Q: The target is an anti-sigma regulatory factor, a Ser/Thr protein kinase from Actinoplanes, or possibly one domain of it.

Its sequence: MTPEITRDFTRADLPTLRTEVERFGTAQGLVGVALYRFVAAVHELATNAIRHGGGAGHLHLRHSATGLRCRVTDHGPGFPAPGRDLTPPDRHALNGRGLWYVRNVATSLHITSDRSGTSVTVTMPG

The starting antibody Fv: VH: QVQLQESGPGLVAPSQSLSITCTVSGFSLTRAIINWVRQPPGKGLEWLGMILVNGGTRYNSALKSRLSISKDNSKSQVFLKMNSLHTDDTARYYCARTFGNGLSYWGQGTTLTVSS VL: DIVLTQSPASLSASVGETVTITCRASGNVHERLAWYQQKQGKSPQLLVYYAEFLLDGVPSRFSGSGSGTQYSLKINSLQPEDFGSYYCQHNVNGQTTFGGGTKLEIK

Here is the predicted structure of the unmutated complex.
């Protein structure tokens, strides 16, 4: 009923996933720069999961009253430091995982990470 | 159609080693994470370990010294090996595919009995 | 390692009742919690993942909730096919652990 995308993905899925995410954003009313930023942010989360998360990830996208919510999870080794929500920024940890762009464009960013993997949850303007 | 099917020896003597094979179809192991879970008769579920898309492994910390998980992507097979079997290792052994943080596709399981 | 304690261990309820099964973790599992149903003689079936999301095809009378160390599975308006065992599961700190299970009997 509520529009959402849930799926597992690997590197081979990235082009198709990008198209699906763009269609989702368009269906939710995003245009222009807002759409571009949304698609780019989700793509960066997905590529981060592939690069650092053991080669696969799980994507959950939904629309909410406060914006577009995106969660990407993986099963990799996690950050070197224990996983926590990054509510105050840790630029060195985010830069080391390629999350710099996402942090700069998202309304909110939460990360939990440990030896079971990393979960990155963002809210984007919608 | 996604399917997983376990096959194993059925009956093994104590102190020997177990080898169970999970054969998958309807998806590629290059795109999936596979877990091993066992269930002793009348008891609950116990996770044994997992093998990631890239071949990395994780094991139940209590059993790690006895376990080895590997796979052959070209044969669509995942292997569980367990050494130094005890009668307590009698159980139904499942392989299962990860979805999110859960296991959404399970095989039917294969029973292992460890008995003298 | 984080232990999951399910309660109750067993319960009986009538068709049409609402029941809640709880899962308490000995440490924070950060919503990395799943729920399963297992009918006798069958493989487990995933119901809920990431604490609250229903797997496609699971009836909407099932719902998951919770955060931190306290999680629940709620079944509204019980049906005869809902009897069986229910398990919670976490995956944190490199481990995947199941709870001890809850047996649900329908009167």
């Amino acid at each position: 009923m509520t529009p959402e995308i849930t799926r597992d993905f690997t590197r081979a899925d990235l082009p198709t996933l990008r198209t699906e995410v763009e269609r989702f954003g368009t269906a939710q009313g995003l245009v222009g720069v807002a759409l571009y930023r949304f698609v780019a942010a989700v793509h960066e989360l997905a590529t981060n999961a592939i690069r650092h998360g053991g080669g696969a990830g799980h994507l959950h996208l939904r629309h909410s009253a406060t914006g577009l919510r995106c969660r990407v999870t993986d099963h990799g080794p996690g950050f070197p430091a224990p996983g926590r929500d990054l509510t105050p920024p840790d630029r060195h940890a985010l830069n080391g995982r390629g999350l710099w762009y996402v942090r700069n464009v998202a309304t909110s960013l939460h990360i939990t990470s440990d030896r079971s993997g990393t979960s990155v949850t963002v809210t984007m303007p919608g | 159609q996604v399917q997983l099917q376990e096959s194993g020896p059925g009956l093994v003597a104590p102190s020997q080693s177990l080898s169970i094979t999970c054969t998958v179809s309807g998806f590629s192991l290059t795109r999936a994470i596979i877990n091993w879970v066992r269930q002793p008769p009348g008891k609950g579920l116990e996770w044994l370990g997992m093998i990631l898309v890239n071949g990395g492994t994780r094991y139940n910390s209590a059993l790690k010294s006895r376990l080895s998980i590997s796979k052959d992507n070209s044969k669509s097979q995942v292997f569980l090996k367990m050494n130094s079997l005890h009668t307590d290792d009698t159980a139904r052994y499942y392989c299962a595919r990860t979805f999110g943080n859960g296991l959404s596709y399970w095989g039917q399981g294969t029973t292992l009995t460890v008995s003298s | 390692d984080i232990v999951l304690t399910q309660s109750p261990a067993s319960l009986s309820a009538s068709v049409g009742e609402t029941v809640t099964i709880t899962c308490r973790a000995s440490g924070n599992v950060h919503e990395r919690l799943a729920w399963y149903q297992q009918k006798q003689g069958k493989s487990p079936q995933l119901l809920v993942y990431y604490a609250e999301f229903l797997l496609d095809g699971v009836p909407s009378r099932f719902s998951g909730s919770g955060s931190g160390t306290q999680y629940s599975l709620k079944i509204n308006s019980l049906q005869p096919e809902d009897f069986g065992s229910y398990y919670c599961q976490h995956n944190v700190n490199g481990q995947t652990t199941f709870g001890g299970g809850t047996k649900l009997e329908i009167k």

Where is the site?

A: It spans strands carrying target D8, H58, H60, R71 and D114, loops around H75 and R115, and helical D13. Binder residues are marked HC or LC for heavy or light chain, numbered sequentially along each; unmarked residues are the target's. All structures and outcomes here come from computation, not experiment.

Q: What do HC R31Y, LC V92I and LC N93D do to the starting design?

A: Predicted affinity is far lower. HC R31 had paired with D13 and rested against T10, LC V92 grazed D114 and S116, and the LC N93 backbone hydrogen-bonded to D114, R115 and S116. Tyrosine cannot keep the salt bridge, which may matter, but no reliable pose emerges.

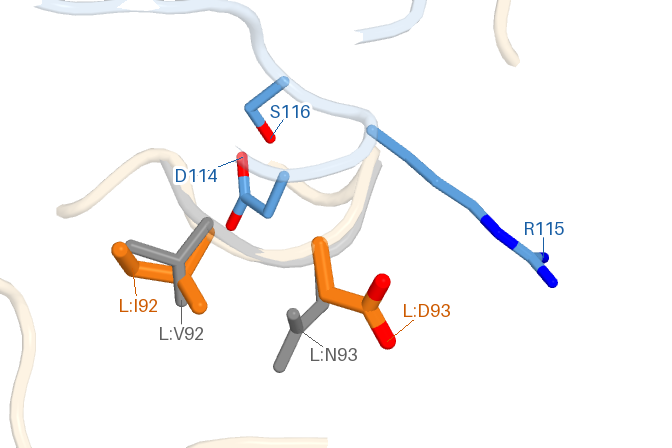
LC N93D and V92I near target D114, R115 and S116, with old side chains gray, new ones orange and target residues blue. In every panel, a dashed line is a polar contact in that particular model; some don't hold up in repeat predictions, and the text doesn't count them.

Q: What about HC F99I with LC R32L?

A: The pair comes out far behind in the prediction. HC F99 lay against H58, while LC R32 paired with D114 and bonded to the T112 and G117 backbones. Leucine's side chain can do neither, though the variant's placement is too uncertain to assign blame.

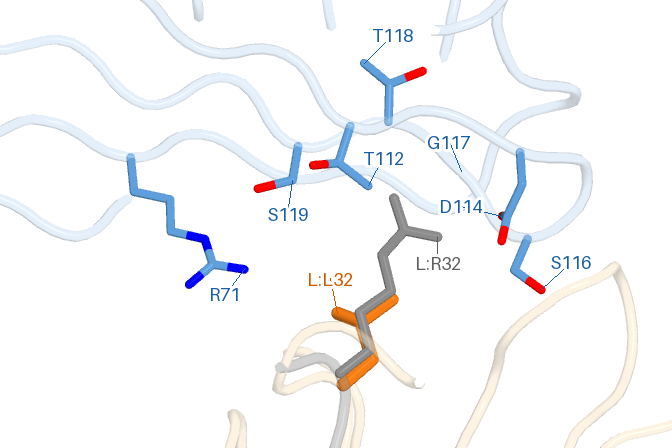
LC R32L beside target T112, D114 and G117.

Q: And HC R58L with LC F53R?

A: Predicted affinity is about unchanged, so the starting design stays. HC L58 gives up hydrogen bonds to the backbone of H75, G76 and R115. LC R53 keeps phenylalanine's contact with H60, adding hydrogen bonds to T6 and H60 and a salt bridge to E4. Gains may offset losses.

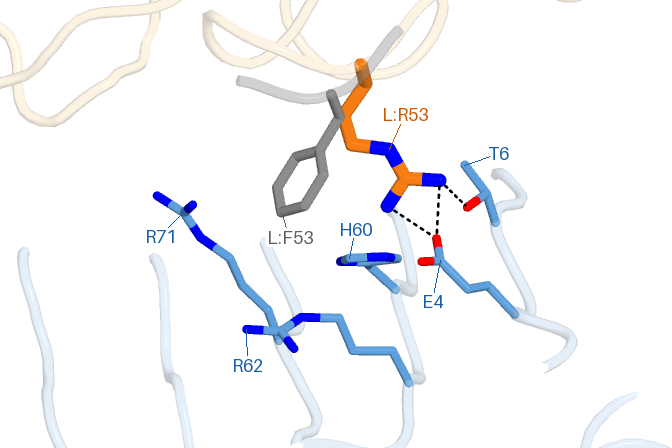
LC F53R with target E4, T6 and H60.

Q: How do HC L52Y, LC R32K and LC Y50K fare?

A: They fall far behind in the prediction, without a dependable pose. HC L52 only brushed H75, whereas LC Y50 hydrogen-bonded to T73. Lysine retains the charge of LC R32 but perhaps cannot reproduce its branched hydrogen bonding.

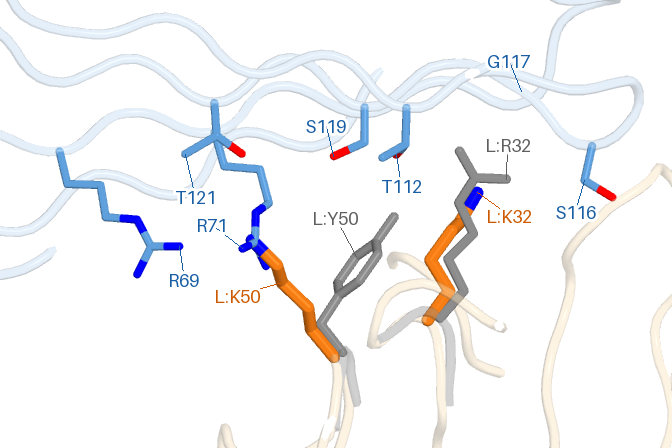
LC R32K and Y50K, overlaid on the earlier design's pose, near target R69, R71 and T112.

Q: What happens with HC N54D and LC Y49R?

A: Predicted affinity is lower. HC D54 touches G54 just as asparagine did. In the framework, LC R49 trades tyrosine's packing on H58 for contact and a hydrogen bond with T6, possibly a poor exchange.

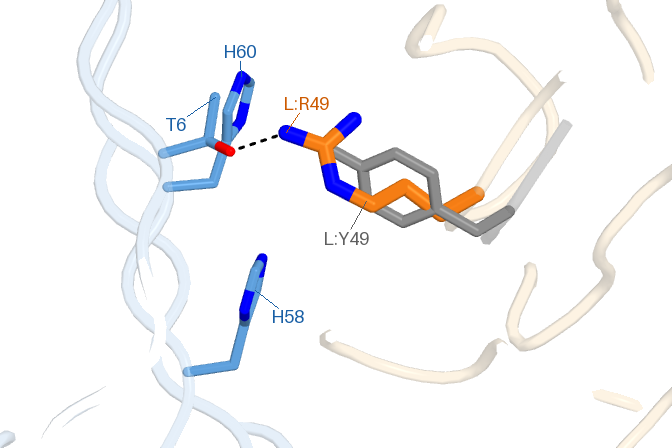
LC Y49R among target T6, H58 and H60.

Q: And LC F53L alone?

A: It comes out ahead in the prediction and becomes the best design so far. This CDR-L2 position still meets H60, so an aromatic ring seems unnecessary. LC Y50 gains contact with H58, while HC V53 loses A56 and HC G100 loses its bond to H58. Those shifts don't clearly explain the gain.

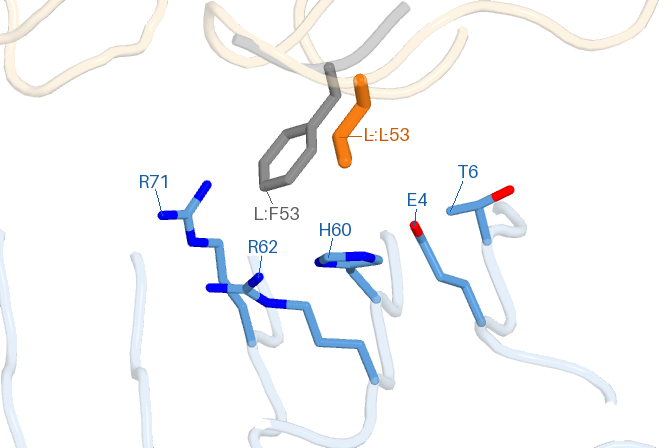
LC F53L beside target T6, H60 and R62.

Q: Building on that, what about HC R58D with HC F99W?

A: Predicted affinity is much lower, and no convincing complex forms. Aspartate cannot donate the hydrogen bonds that HC R58 gave the target backbone. Tryptophan may also be too bulky where HC F99 fitted against R7, D8 and H58.

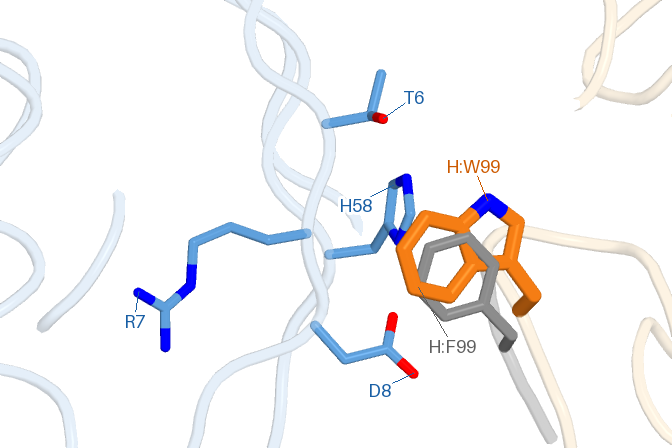
HC F99W near target R7, D8 and H58.

Q: What of LC R32Y, G94W and Q95S?

A: This trial lands far behind in the prediction. LC R32 and LC Q95 only skim S116 in the best design so far, and the LC G94 backbone bonds to it. Replacing flexible glycine might distort CDR-L3, but the new contacts are unresolved.

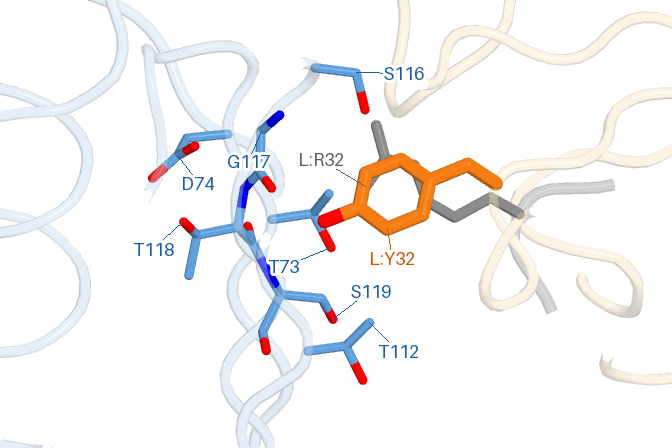
LC R32Y near target D74, T112 and S116.

Q: How about HC G100Y with LC H30Y?

A: They give far lower predicted affinity and no trustworthy pose. LC H30 had scarcely reached T112, but the HC G100 backbone bonded to D8 and H75. Such a close approach may leave no room for a ring.

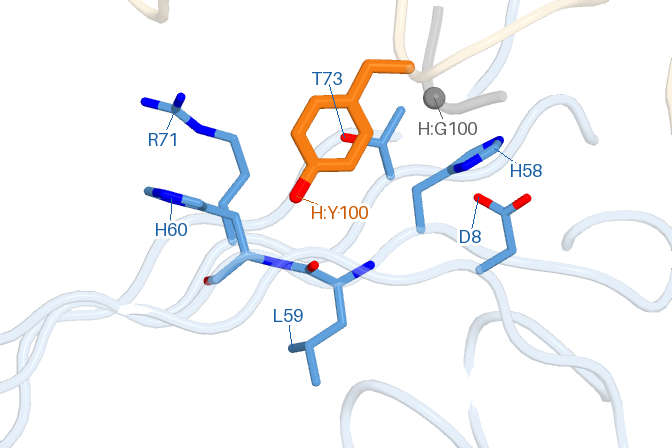
HC G100Y with target D8, H58 and T73.

Q: And HC R58K with LC L53I?

A: Predicted affinity is higher, and both carry forward. Lysine, also a positive hydrogen-bond donor, keeps the bonds to H75, G76 and R115, and isoleucine stays against H60. HC M50 and HC L52 gain packing on H75, and HC V53 on G55, while LC Y50 leaves H58. The fit may be snugger, though neither substitution can be credited alone.

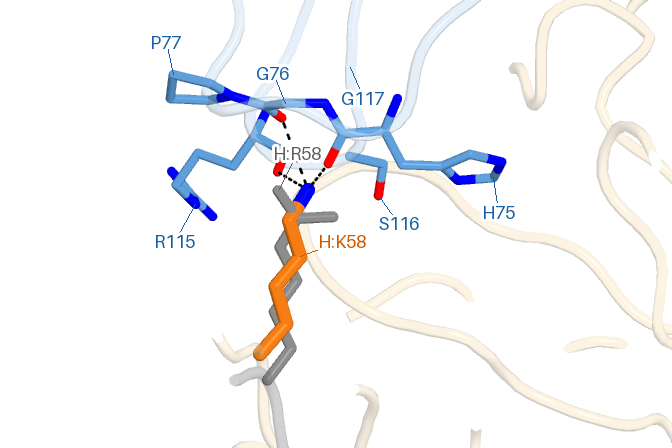
HC R58K beside target H75, G76 and R115.

Q: What follows from HC K58R with LC Y50L?

A: The combination moves ahead in the prediction and is kept. Restored HC R58 bonds to the same backbone groups. LC L50 loses tyrosine's hydrogen bond to T73 and only grazes H58, R71 and T73. The recent packing on H75 also goes, as does a backbone bond from HC N54 to G54, so the contacts leave this gain unexplained.

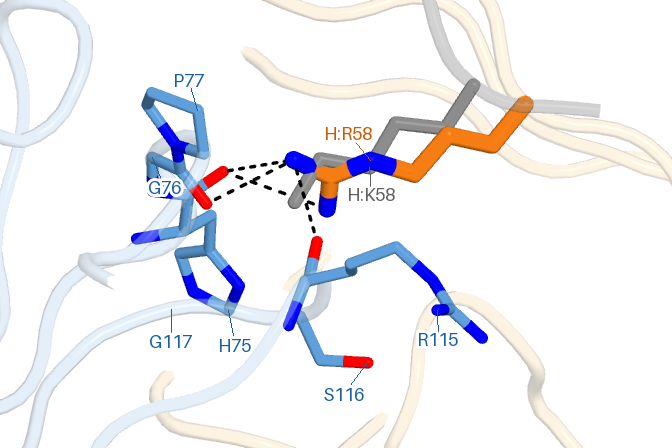
HC K58R with target H75, G76 and R115.

Q: What do HC T98I, HC F99H and LC N93E do?

A: Predicted affinity is higher, making this the best design so far. In CDR-H3, HC I98 nestles against H75, which threonine hardly touched, and HC H99 gives up packing on H58 but hydrogen-bonds to D8. LC E93 keeps its backbone bonds and adds a salt bridge to R115, despite the nearby negative D114. HC R58 also gains contact with S116, and LC R32 with the D74 backbone. Any of these could contribute.

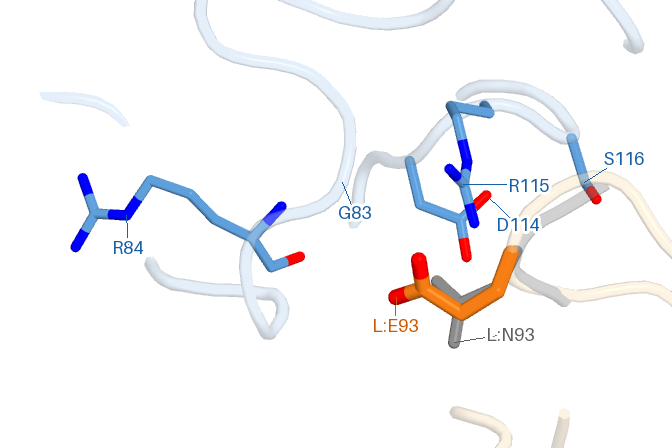
LC N93E beside target D114, R115 and S116.

Q: And HC R58E, LC H30S and LC R32S?

A: Together they come out far behind in the prediction. HC E58 loses the backbone bonds and merely brushes R115; its negative charge probably suits carbonyl oxygens poorly. LC S30 still meets T112, but LC S32 has no lasting contact where arginine bonded to D74 and S116. A salt bridge between LC E52 and R69 also disappears.

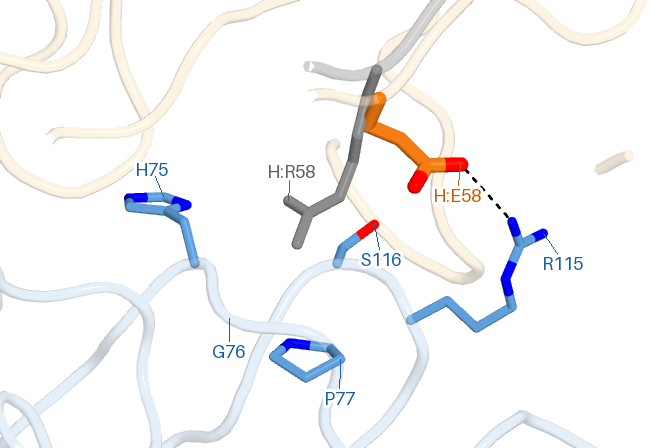
HC R58E near target H75, G76 and R115.

Q: How does HC I98L with HC G100R compare?

A: Predicted affinity is far lower, with no settled pose. Leucine reshapes the side chain lying against H75, and arginine may crowd the spot where glycine's backbone reached D8 and H75.

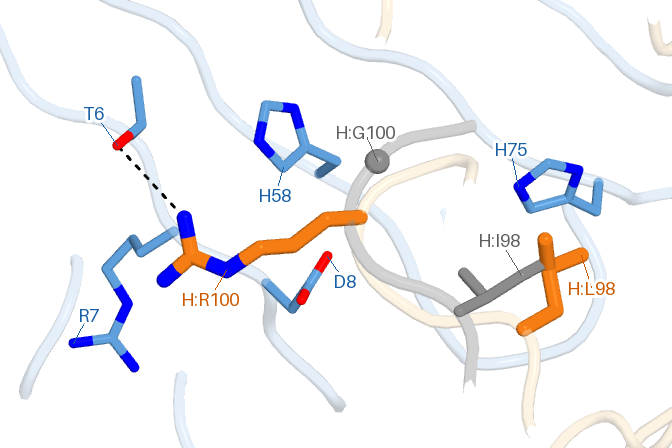
HC G100R and I98L among target D8, H58 and H75.

Q: What about HC L52I alone?

A: It comes out roughly level in the prediction and is not kept. Leucine grazed H75; isoleucine grazes G54 and H75, and LC I53 picks up T6. So light a contact seems to accept either shape.

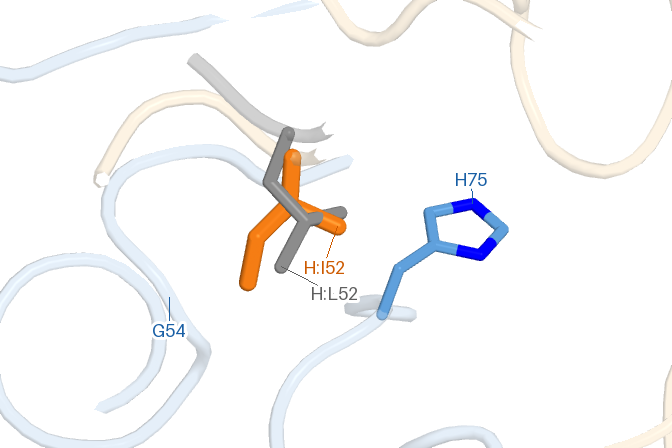
HC L52I beside target G54 and H75.

Q: And HC I33L with LC R32E?

A: The prediction puts them far behind, without a credible placement. HC I33 sat against H75, and LC R32 donated hydrogen bonds to the D74 and S116 backbones. Glutamate cannot replace that donor, although altered packing may also count.

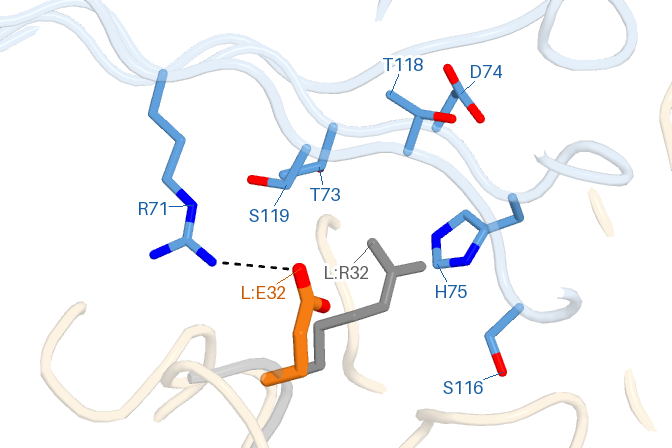
LC R32E near target R71, D74 and S116.

Q: What happens with HC G100L and LC R32H?

A: Predicted affinity is much lower, and the pose is uncertain. Leucine may obstruct the backbone's approach to D8 and H75, while histidine, shorter and mostly neutral, may miss arginine's partners D74 and S116.

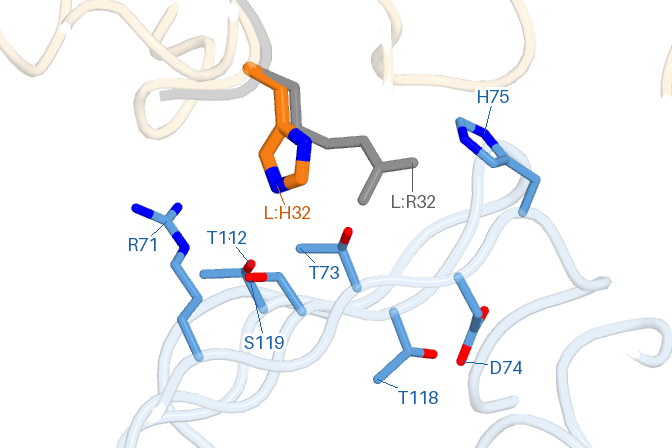
LC R32H near target T73, D74 and T112.

Q: Which design is best overall?

A: The one carrying HC T98I and F99H with LC Y50L, F53I and N93E. Its predicted affinity is far higher than the starting design's, and its interface is modelled with confidence.

Its sequence: VH: QVQLQESGPGLVAPSQSLSITCTVSGFSLTRAIINWVRQPPGKGLEWLGMILVNGGTRYNSALKSRLSISKDNSKSQVFLKMNSLHTDDTARYYCARIHGNGLSYWGQGTTLTVSS VL: DIVLTQSPASLSASVGETVTITCRASGNVHERLAWYQQKQGKSPQLLVYLAEILLDGVPSRFSGSGSGTQYSLKINSLQPEDFGSYYCQHNVEGQTTFGGGTKLEIK

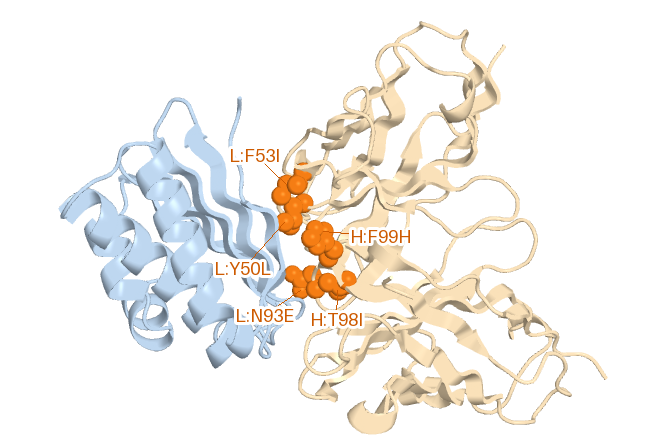
The whole final complex, target pale blue and binder pale orange, with side chains that differ from the start as orange spheres.

Q: What does this target want from a binder?

A: The predictions favor aliphatic side chains against its histidines: HC I33 and HC I98 on H75, and LC I53 on H60. They favor long, positive donors for its exposed backbone, namely arginine or lysine at HC 58 and arginine at LC 32, plus a hydrogen-bonding partner for D8 at HC H99. Charges are matched in the model: HC R31 with D13, LC E31 with R71, LC E52 with R62 and R69, and LC E93 with R115.

They disfavor acidic residues at HC 58, replacing LC R32, and bulk at HC G100 or LC G94, whose backbones bond to the target. Those substitutions always came with others, so each warning remains an inference.